User: The target is SycN, a type III secretion chaperone from Actinomycetota, and the binder is a 69-residue minibinder.

Target sequence: MTRDASAIVDSYIAALQGEARRVAPGEWGLTVDAAGWPLHVGVAIRDGLLRAQGEVVGAGRLPPETLLRWNRGLPLVRFTHTSAGAVWVEGDLPLAAVSPDRLDRFLGLLVRVATQAREAAAG

Starting binder: MEKYEEYYVIIRFPDEGKIYFLGQVFDVPEKRFKEILEFYKEFLEEDLGIKIVVVKTYEEMLRVIEELR

In silico complex, binder last:
Amino acid sequence: MTRDASAIVDSYIAALQGEARRVAPGEWGLTVDAAGWPLHVGVAIRDGLLRAQGEVVGAGRLPPETLLRWNRGLPLVRFTHTSAGAVWVEGDLPLAAVSPDRLDRFLGLLVRVATQAREAAAG
Amino acid sequence: MEKYEEYYVIIRFPDEGKIYFLGQVFDVPEKRFKEILEFYKEFLEEDLGIKIVVVKTYEEMLRVIEELR
């Protein structure tokens, strides 16, 4: 199961046009444009999950209460922040749910949500 | 003023020898929840053995997880 999901991610990354690569066993990075500047997305397989995350905006750009309010209605992905205040989006799929189509839709959702949050921060 | 309601979504993923659950609570107007549910139905293609259950309380969610285990 884990090996099957890793192969799916490897194939997905290899088919991407742009900056994407495996950075370690079970860990990948990809970079996409989101709202006019790079979004760096980390993908990992760990503990039976495919996990993805990326930094959306720096500290002070979005109030934590706004992030919590948005989280009330976001399937699969959610906002969080670091102790320094940087805003991240993250999400998970169980490995049993990973397929090429679902991986593409999942990462697309994460990028779209990050893009929308960046646009809201720019105001 | 739209009325917000809580919806508890449980998704059961059959895997050979294992069963996985994803659970989430949403606090949204009914119209928004219908959009979320449609997203899950399209994303997960329920007829592949994945089950999506919606309940209105935390106690019901716990009971459903035990029933589907």

What is the site like?

Reply: It centers on a nonpolar patch formed by target Pro75, Leu76, Leu93, Pro94, Ala96 and Ala97, bordered by target Arg72, Arg102 and Arg105. The binder covers it with two strands, a helix and the following loop. All structures and binding outcomes here are computed, not measured.

User: The first variant changes binder Asp27 to Tyr and Leu44 to Phe. Asp27, on the second strand, pairs backbones with target Arg72, while the backbone of loop residue Leu44 hydrogen-bonds to target Arg102. Is this a predicted improvement or a regression?

Reply: An improvement, making it the current lead. Both hydrogen bonds persist, and Phe44 adds contact with target Leu76 and Ala97. Better nonpolar coverage may explain the gain, though either change could contribute.

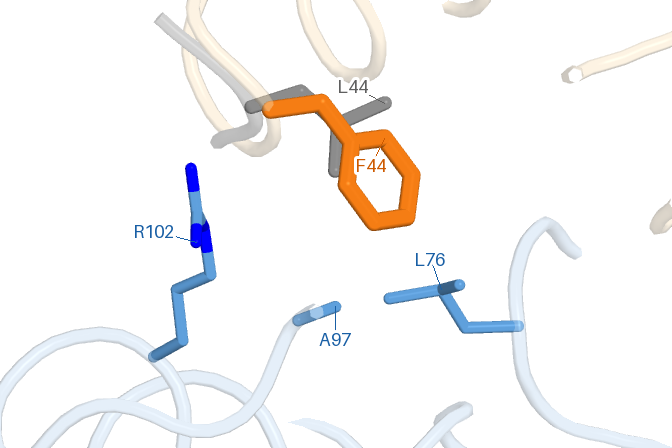
Binder Leu44 to Phe, with the old side chain gray, the new one orange, and target Leu76, Ala97 and Arg102 blue. In every panel, a dashed line is a polar contact in that particular model; the text goes by what most predictions agree on, which may be fewer bonds.

User: Does changing that Phe44 to Asn, beside target Leu76 and Ala97, improve predicted binding?

Reply: No, it makes it far worse. No reliable bound arrangement emerges, probably because a small polar amide cannot replace a ring against nonpolar side chains.

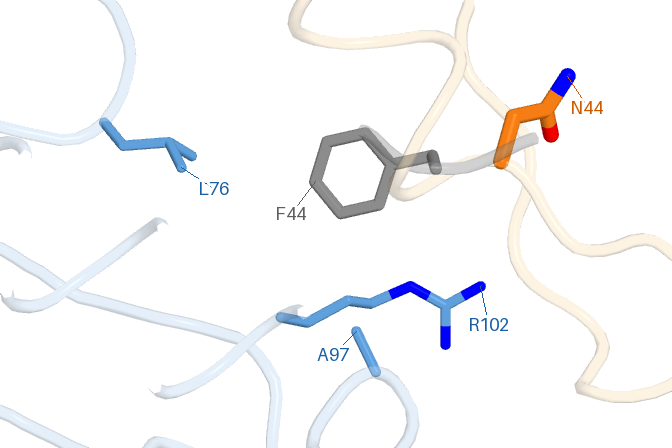
Binder Phe44 to Asn, near target Leu76, Ala97 and Arg102.

User: Binder Phe13, on the first strand, rests on target Pro94 and Ala97. Where does Phe13 to Trp land relative to the current lead?

Reply: Above it in the predictions, so it is kept. Trp13 touches target Gly48, Leu49, Pro94 and Ala96 and hydrogen-bonds to the Gly48 backbone. Its broader ring and NH donor likely suit this edge of the patch. Binder Asp15, Glu16 and Tyr20 also gain contacts, although Phe44 loses its bond to target Arg102.

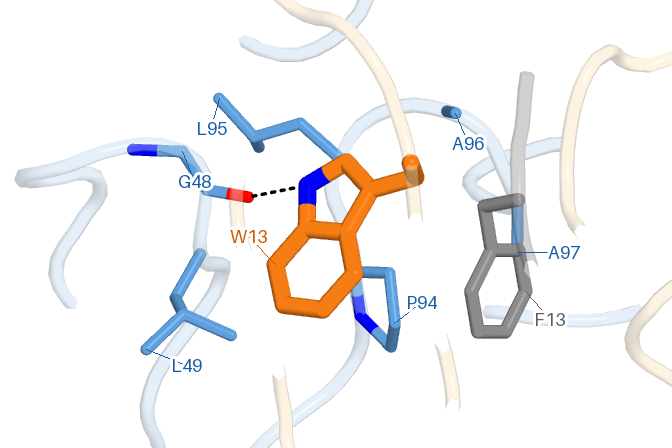
Binder Phe13 to Trp, near target Gly48, Leu49, Pro94 and Ala96.

User: Binder Ile11 grazes target Pro94, and helix residue Tyr40 lies on target Pro75 and Leu76, bonding to the latter's backbone. Is Ile11 to Lys with Tyr40 to Lys an improvement or a regression?

Reply: A large predicted regression, with no dependable docking. Burying charge against nonpolar surface is a plausible cost, but neither lysine can be singled out.

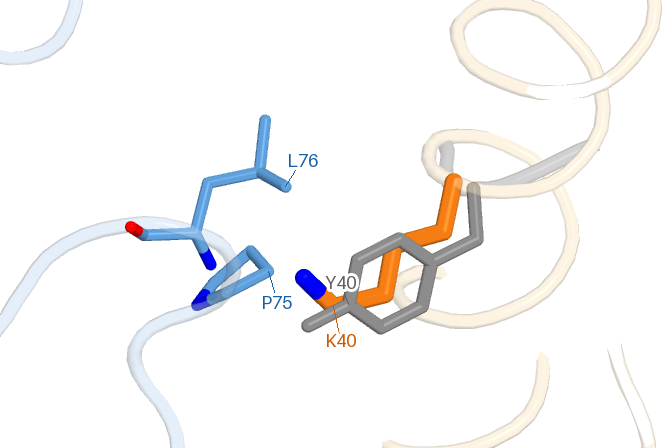
Binder Tyr40 to Lys, overlaid on the earlier design's pose beside target Pro75 and Leu76.

User: Binder Phe43, at the helix's end, nestles among target Leu76, Leu93, Arg102, Arg105 and Phe106. Does Phe43 to Tyr improve binding?

Reply: No, predicted binding is much worse, and the binder's placement becomes uncertain. Only a hydroxyl is added, suggesting that this pocket lacks either room or a polar partner for it.

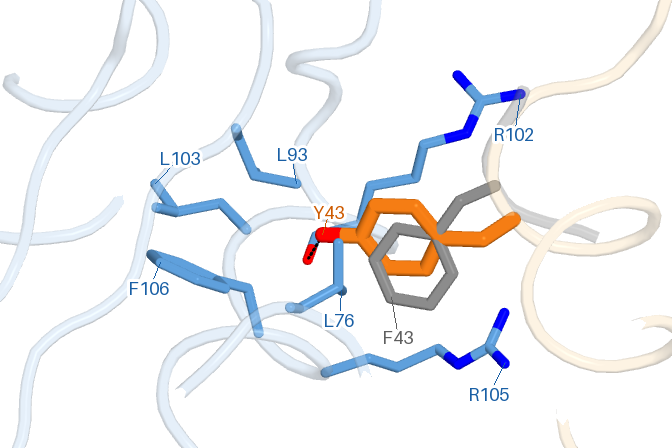
Binder Phe43 to Tyr, among target Leu76, Leu93, Arg102, Arg105 and Phe106.

User: Binder Val25 only brushes target Arg72, while Glu45 forms a salt bridge with target Arg102. Where does Val25 to Trp with Glu45 to Asp land?

Reply: Above the current lead in predicted binding, and both changes carry forward. Trp25 lies against target Arg72, while the shorter Asp45 gives up the salt bridge. An aromatic face against arginine is often favorable and may be the reason, though the changes are not separated.

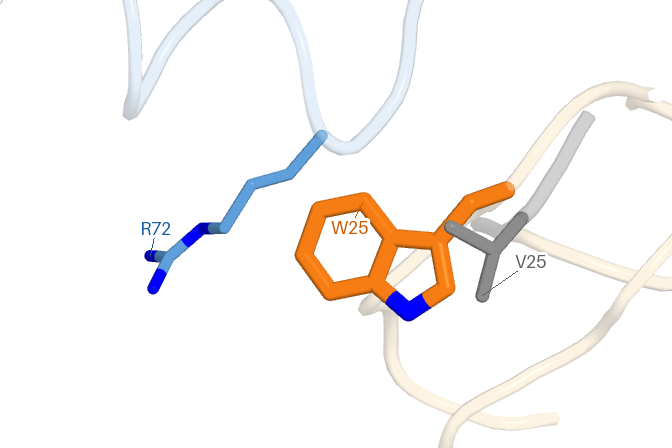
Binder Val25 to Trp, beside target Arg72.

User: Binder loop residue Ile50 covers target Ala96 and Ala97. Is Ile50 to Gly an improvement or a regression?

Reply: A large computed regression. Gly50 makes no lasting contact, and binder Trp13 loses its hold on target Gly48 and Leu49. Isoleucine may both cover the alanines and brace the neighboring interface.

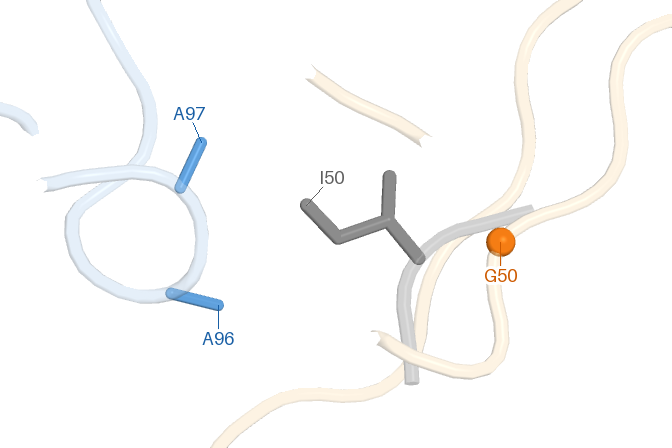
Binder Ile50 to Gly, near target Ala96 and Ala97.

User: Binder helix residue Ile36 sits against target Gly73 and Pro75. Does Ile36 to Pro improve binding?

Reply: No, it is predicted to bind far worse, with no convincing complex. Proline lacks a backbone NH and probably distorts the helix carrying binder Phe39, Tyr40 and Phe43.

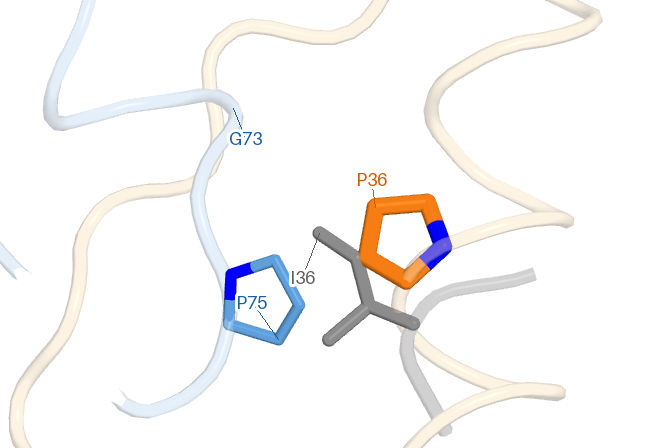
Binder Ile36 to Pro, near target Gly73 and Pro75.

User: Binder Phe44 now touches target Leu76, Leu93, Pro94 and Ala97. Where does Phe44 to His land?

Reply: Far below the current lead, and the prediction finds no trustworthy placement. A ring alone seems insufficient, since histidine is smaller and more polar than phenylalanine.

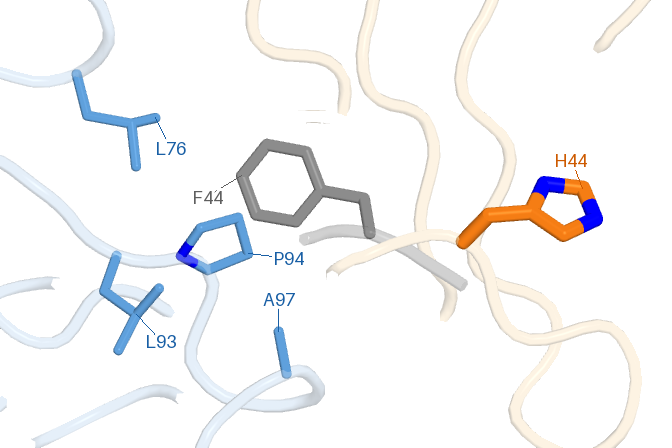
Binder Phe44 to His, among target Leu76, Leu93, Pro94 and Ala97.

User: Binder Phe39 and Tyr40 both lie over target Pro75 and Leu76. Is Phe39 to Tyr with Tyr40 to Arg an improvement or a regression?

Reply: A large predicted regression. Tyr39 keeps those contacts and reaches target Leu109. Arg40 stops covering target Pro75 and bonds to its backbone instead of Leu76's, while binder Phe43 loses its backbone bond to target Arg102. Trading a ring for a charge may be costly, but Tyr39 could share the blame.

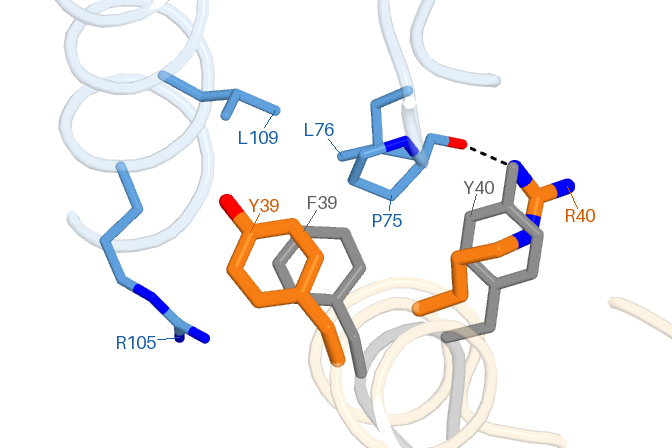
Binder Phe39 to Tyr and Tyr40 to Arg, near target Pro75, Leu76, Arg105 and Leu109.

User: Binder Phe44 fills the nonpolar patch, and Asp45 scarcely reaches target Arg102. Does Phe44 to Ala with Asp45 to Glu improve binding?

Reply: No, modelled binding is far worse. Glu45 restores the salt bridge to target Arg102, but Ala44 loses the ring's contacts. The exposed patch likely costs more than the charge pair returns.

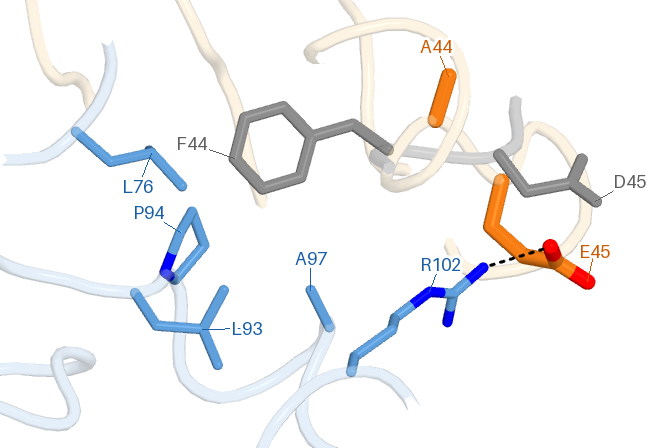
Binder Phe44 to Ala and Asp45 to Glu, near target Leu76, Leu93, Pro94, Ala97 and Arg102.

User: Binder Glu42 skims target Arg105, while Phe43 reaches into the pocket lined by target Leu93 and Phe106. Where does Glu42 to Phe with Phe43 to Ile land?

Reply: Below the current lead in the predictions. Phe42 meets target Asp101, Arg102 and Arg105, but Ile43 misses target Leu93 and Phe106, and binder Trp13 parts from target Gly48 and Leu49. Extra contact at the rim apparently cannot offset those losses.

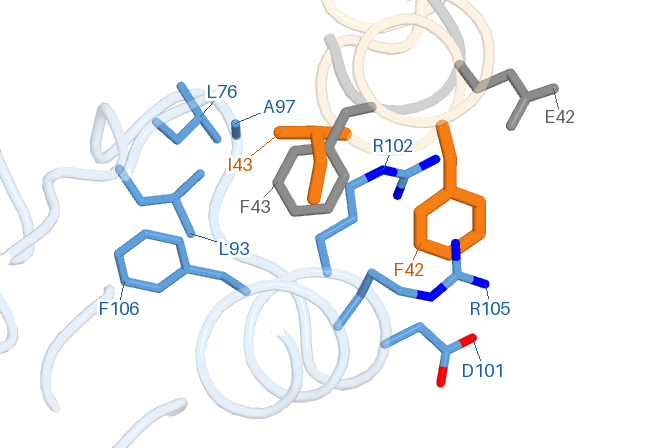
Binder Glu42 to Phe and Phe43 to Ile, near target Leu76, Leu93, Asp101, Arg102, Arg105 and Phe106.

User: Binder Tyr27 pairs with target Arg72, and Phe44 spans target Leu76, Leu93, Pro94 and Ala97. Is Tyr27 to Gln with Phe44 to Leu an improvement or a regression?

Reply: A predicted regression. Gln27 keeps the pairing and adds a hydrogen bond to target Arg72, whereas Leu44 retains only target Pro94. Reduced coverage by leucine is the likelier cause, though it is not isolated.

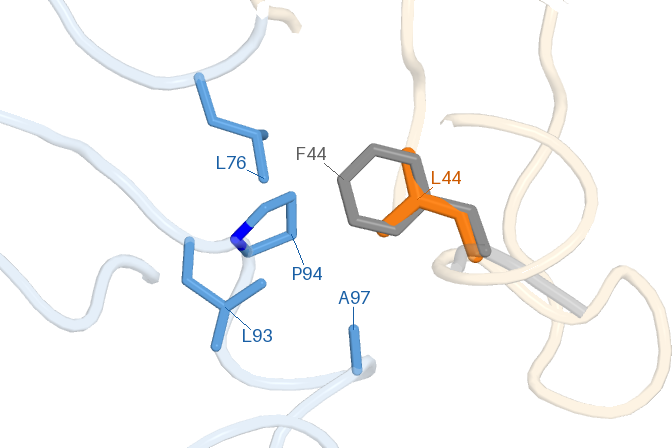
Binder Phe44 to Leu, among target Leu76, Leu93, Pro94 and Ala97.

User: Binder Glu42 has only glancing contact with target Arg105. Does Glu42 to His improve binding?

Reply: No, it makes predicted binding worse. His42 hydrogen-bonds to target Arg105 and, through its backbone, to target Arg102, so the contacts do not explain the drop. Losing negative charge near these arginines might matter.

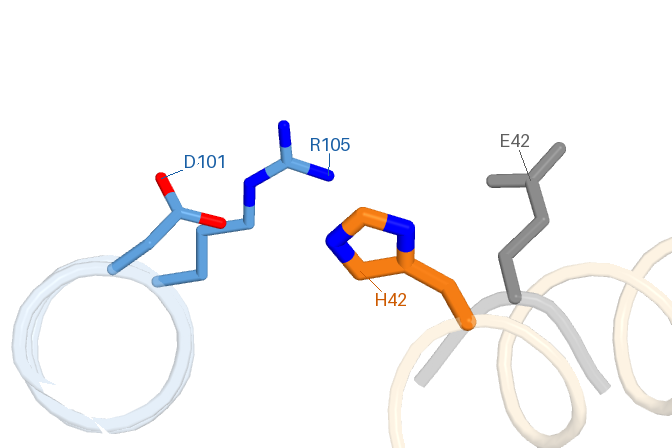
Binder Glu42 to His, near target Asp101 and Arg105.

User: Binder Phe43 sits among target Leu76, Leu93, Arg102, Arg105 and Phe106, and binder Ile50 rests on target Ala96 and Ala97. Where does Phe43 to Asp with Ile50 to Lys land?

Reply: Far below the current lead in the predictions, with no credible bound structure. Both changes put charge where a nonpolar side chain meets the patch, so either or both could be responsible.

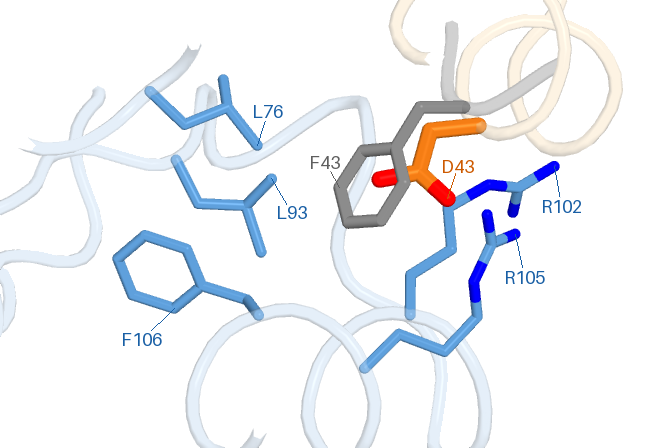
Binder Phe43 to Asp, overlaid on the earlier design's pose among target Leu76, Leu93, Arg102, Arg105 and Phe106.

User: Binder Pro14, on the first strand, hardly meets target Ala96. Is Pro14 to Glu an improvement or a regression?

Reply: A predicted improvement, so it becomes the current lead. Glu14 is just as peripheral, but binder Leu22 gains target Leu49, and binder Leu48 gains target Ala97 and Arg102, while binder Ile36 leaves target Pro75. The benefit looks indirect, perhaps because the strand settles differently without proline.

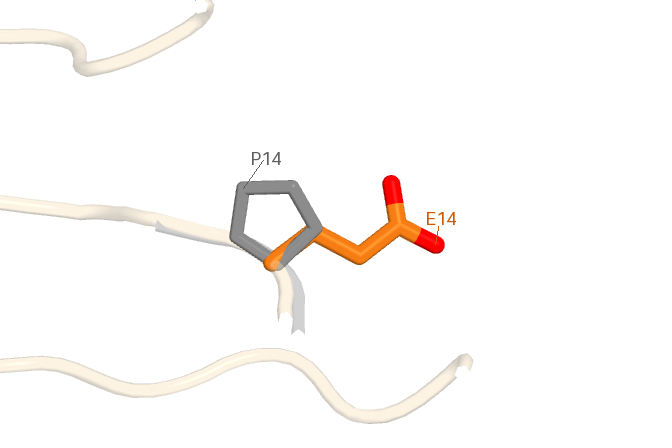
Binder Pro14 to Glu, with no target residue close enough to draw.

User: Binder loop residue Glu16 hydrogen-bonds to target Thr2, and strand residue Leu22 leans on target Leu49 and Pro94. Does Glu16 to Trp with Leu22 to Asn improve binding?

Reply: No, it makes predicted binding far worse. Trp16 merely grazes target Leu95, Asn22 trades nonpolar contact for a hydrogen bond to target Asp92, and binder Trp13 and Trp25 lose contacts. The strands probably fit less snugly, through either change or both.

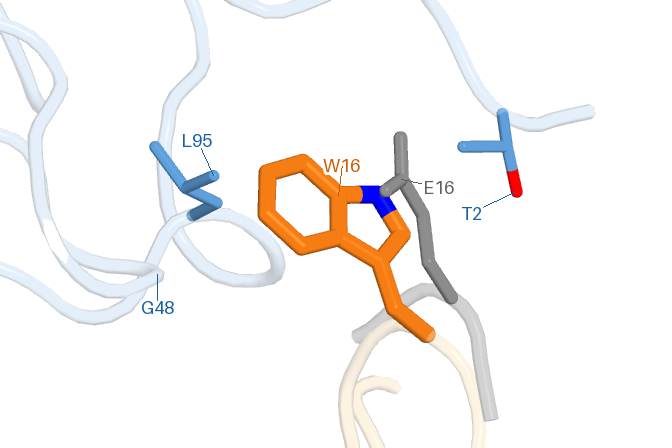
Binder Glu16 to Trp, near target Thr2, Gly48 and Leu95.

User: Which design is best overall?

Reply: The one carrying Phe13 to Trp, Pro14 to Glu, Val25 to Trp, Asp27 to Tyr, Leu44 to Phe and Glu45 to Asp. It is predicted to bind far better than the start, with a confidently modelled interface.

Final binder: MEKYEEYYVIIRWEDEGKIYFLGQWFYVPEKRFKEILEFYKEFFDEDLGIKIVVVKTYEEMLRVIEELR

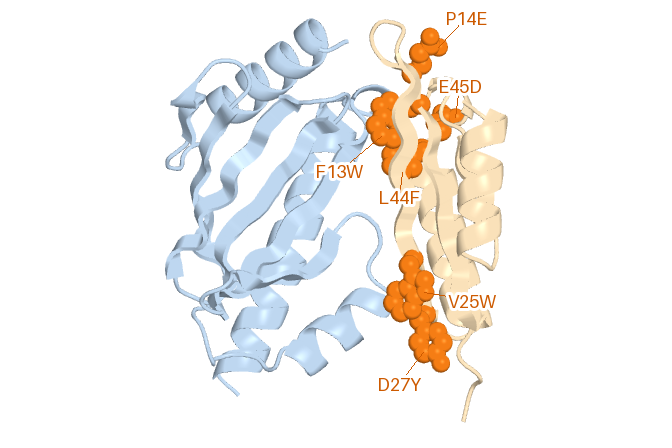
The final complex, with the target pale blue, the binder pale orange and side chains that differ from the start as orange spheres.

User: What does this target want from a binder?

Reply: The predictions favor phenylalanine at binder positions 43 and 44, over target Leu76 and Leu93, and tryptophan at 13, reaching the target Gly48 backbone. Binder Ile50 supplies nonpolar bulk over target Ala96 and Ala97. At the margins, they prefer Glu to Pro at binder position 14 and Glu to His at 42.

Less certainly, because the changes come in pairs, they favor binder Trp25 and Tyr27 beside target Arg72, Phe39 and Tyr40 over target Pro75 and Leu76, and Leu22 against target Leu49 and Pro94.

They disfavor smaller or more polar side chains at binder positions 43 and 44, glycine at 50, proline within the helix and charge against the nonpolar patch. Added hydrogen bonds or salt bridges at the rim are not expected to make up for lost packing at the center.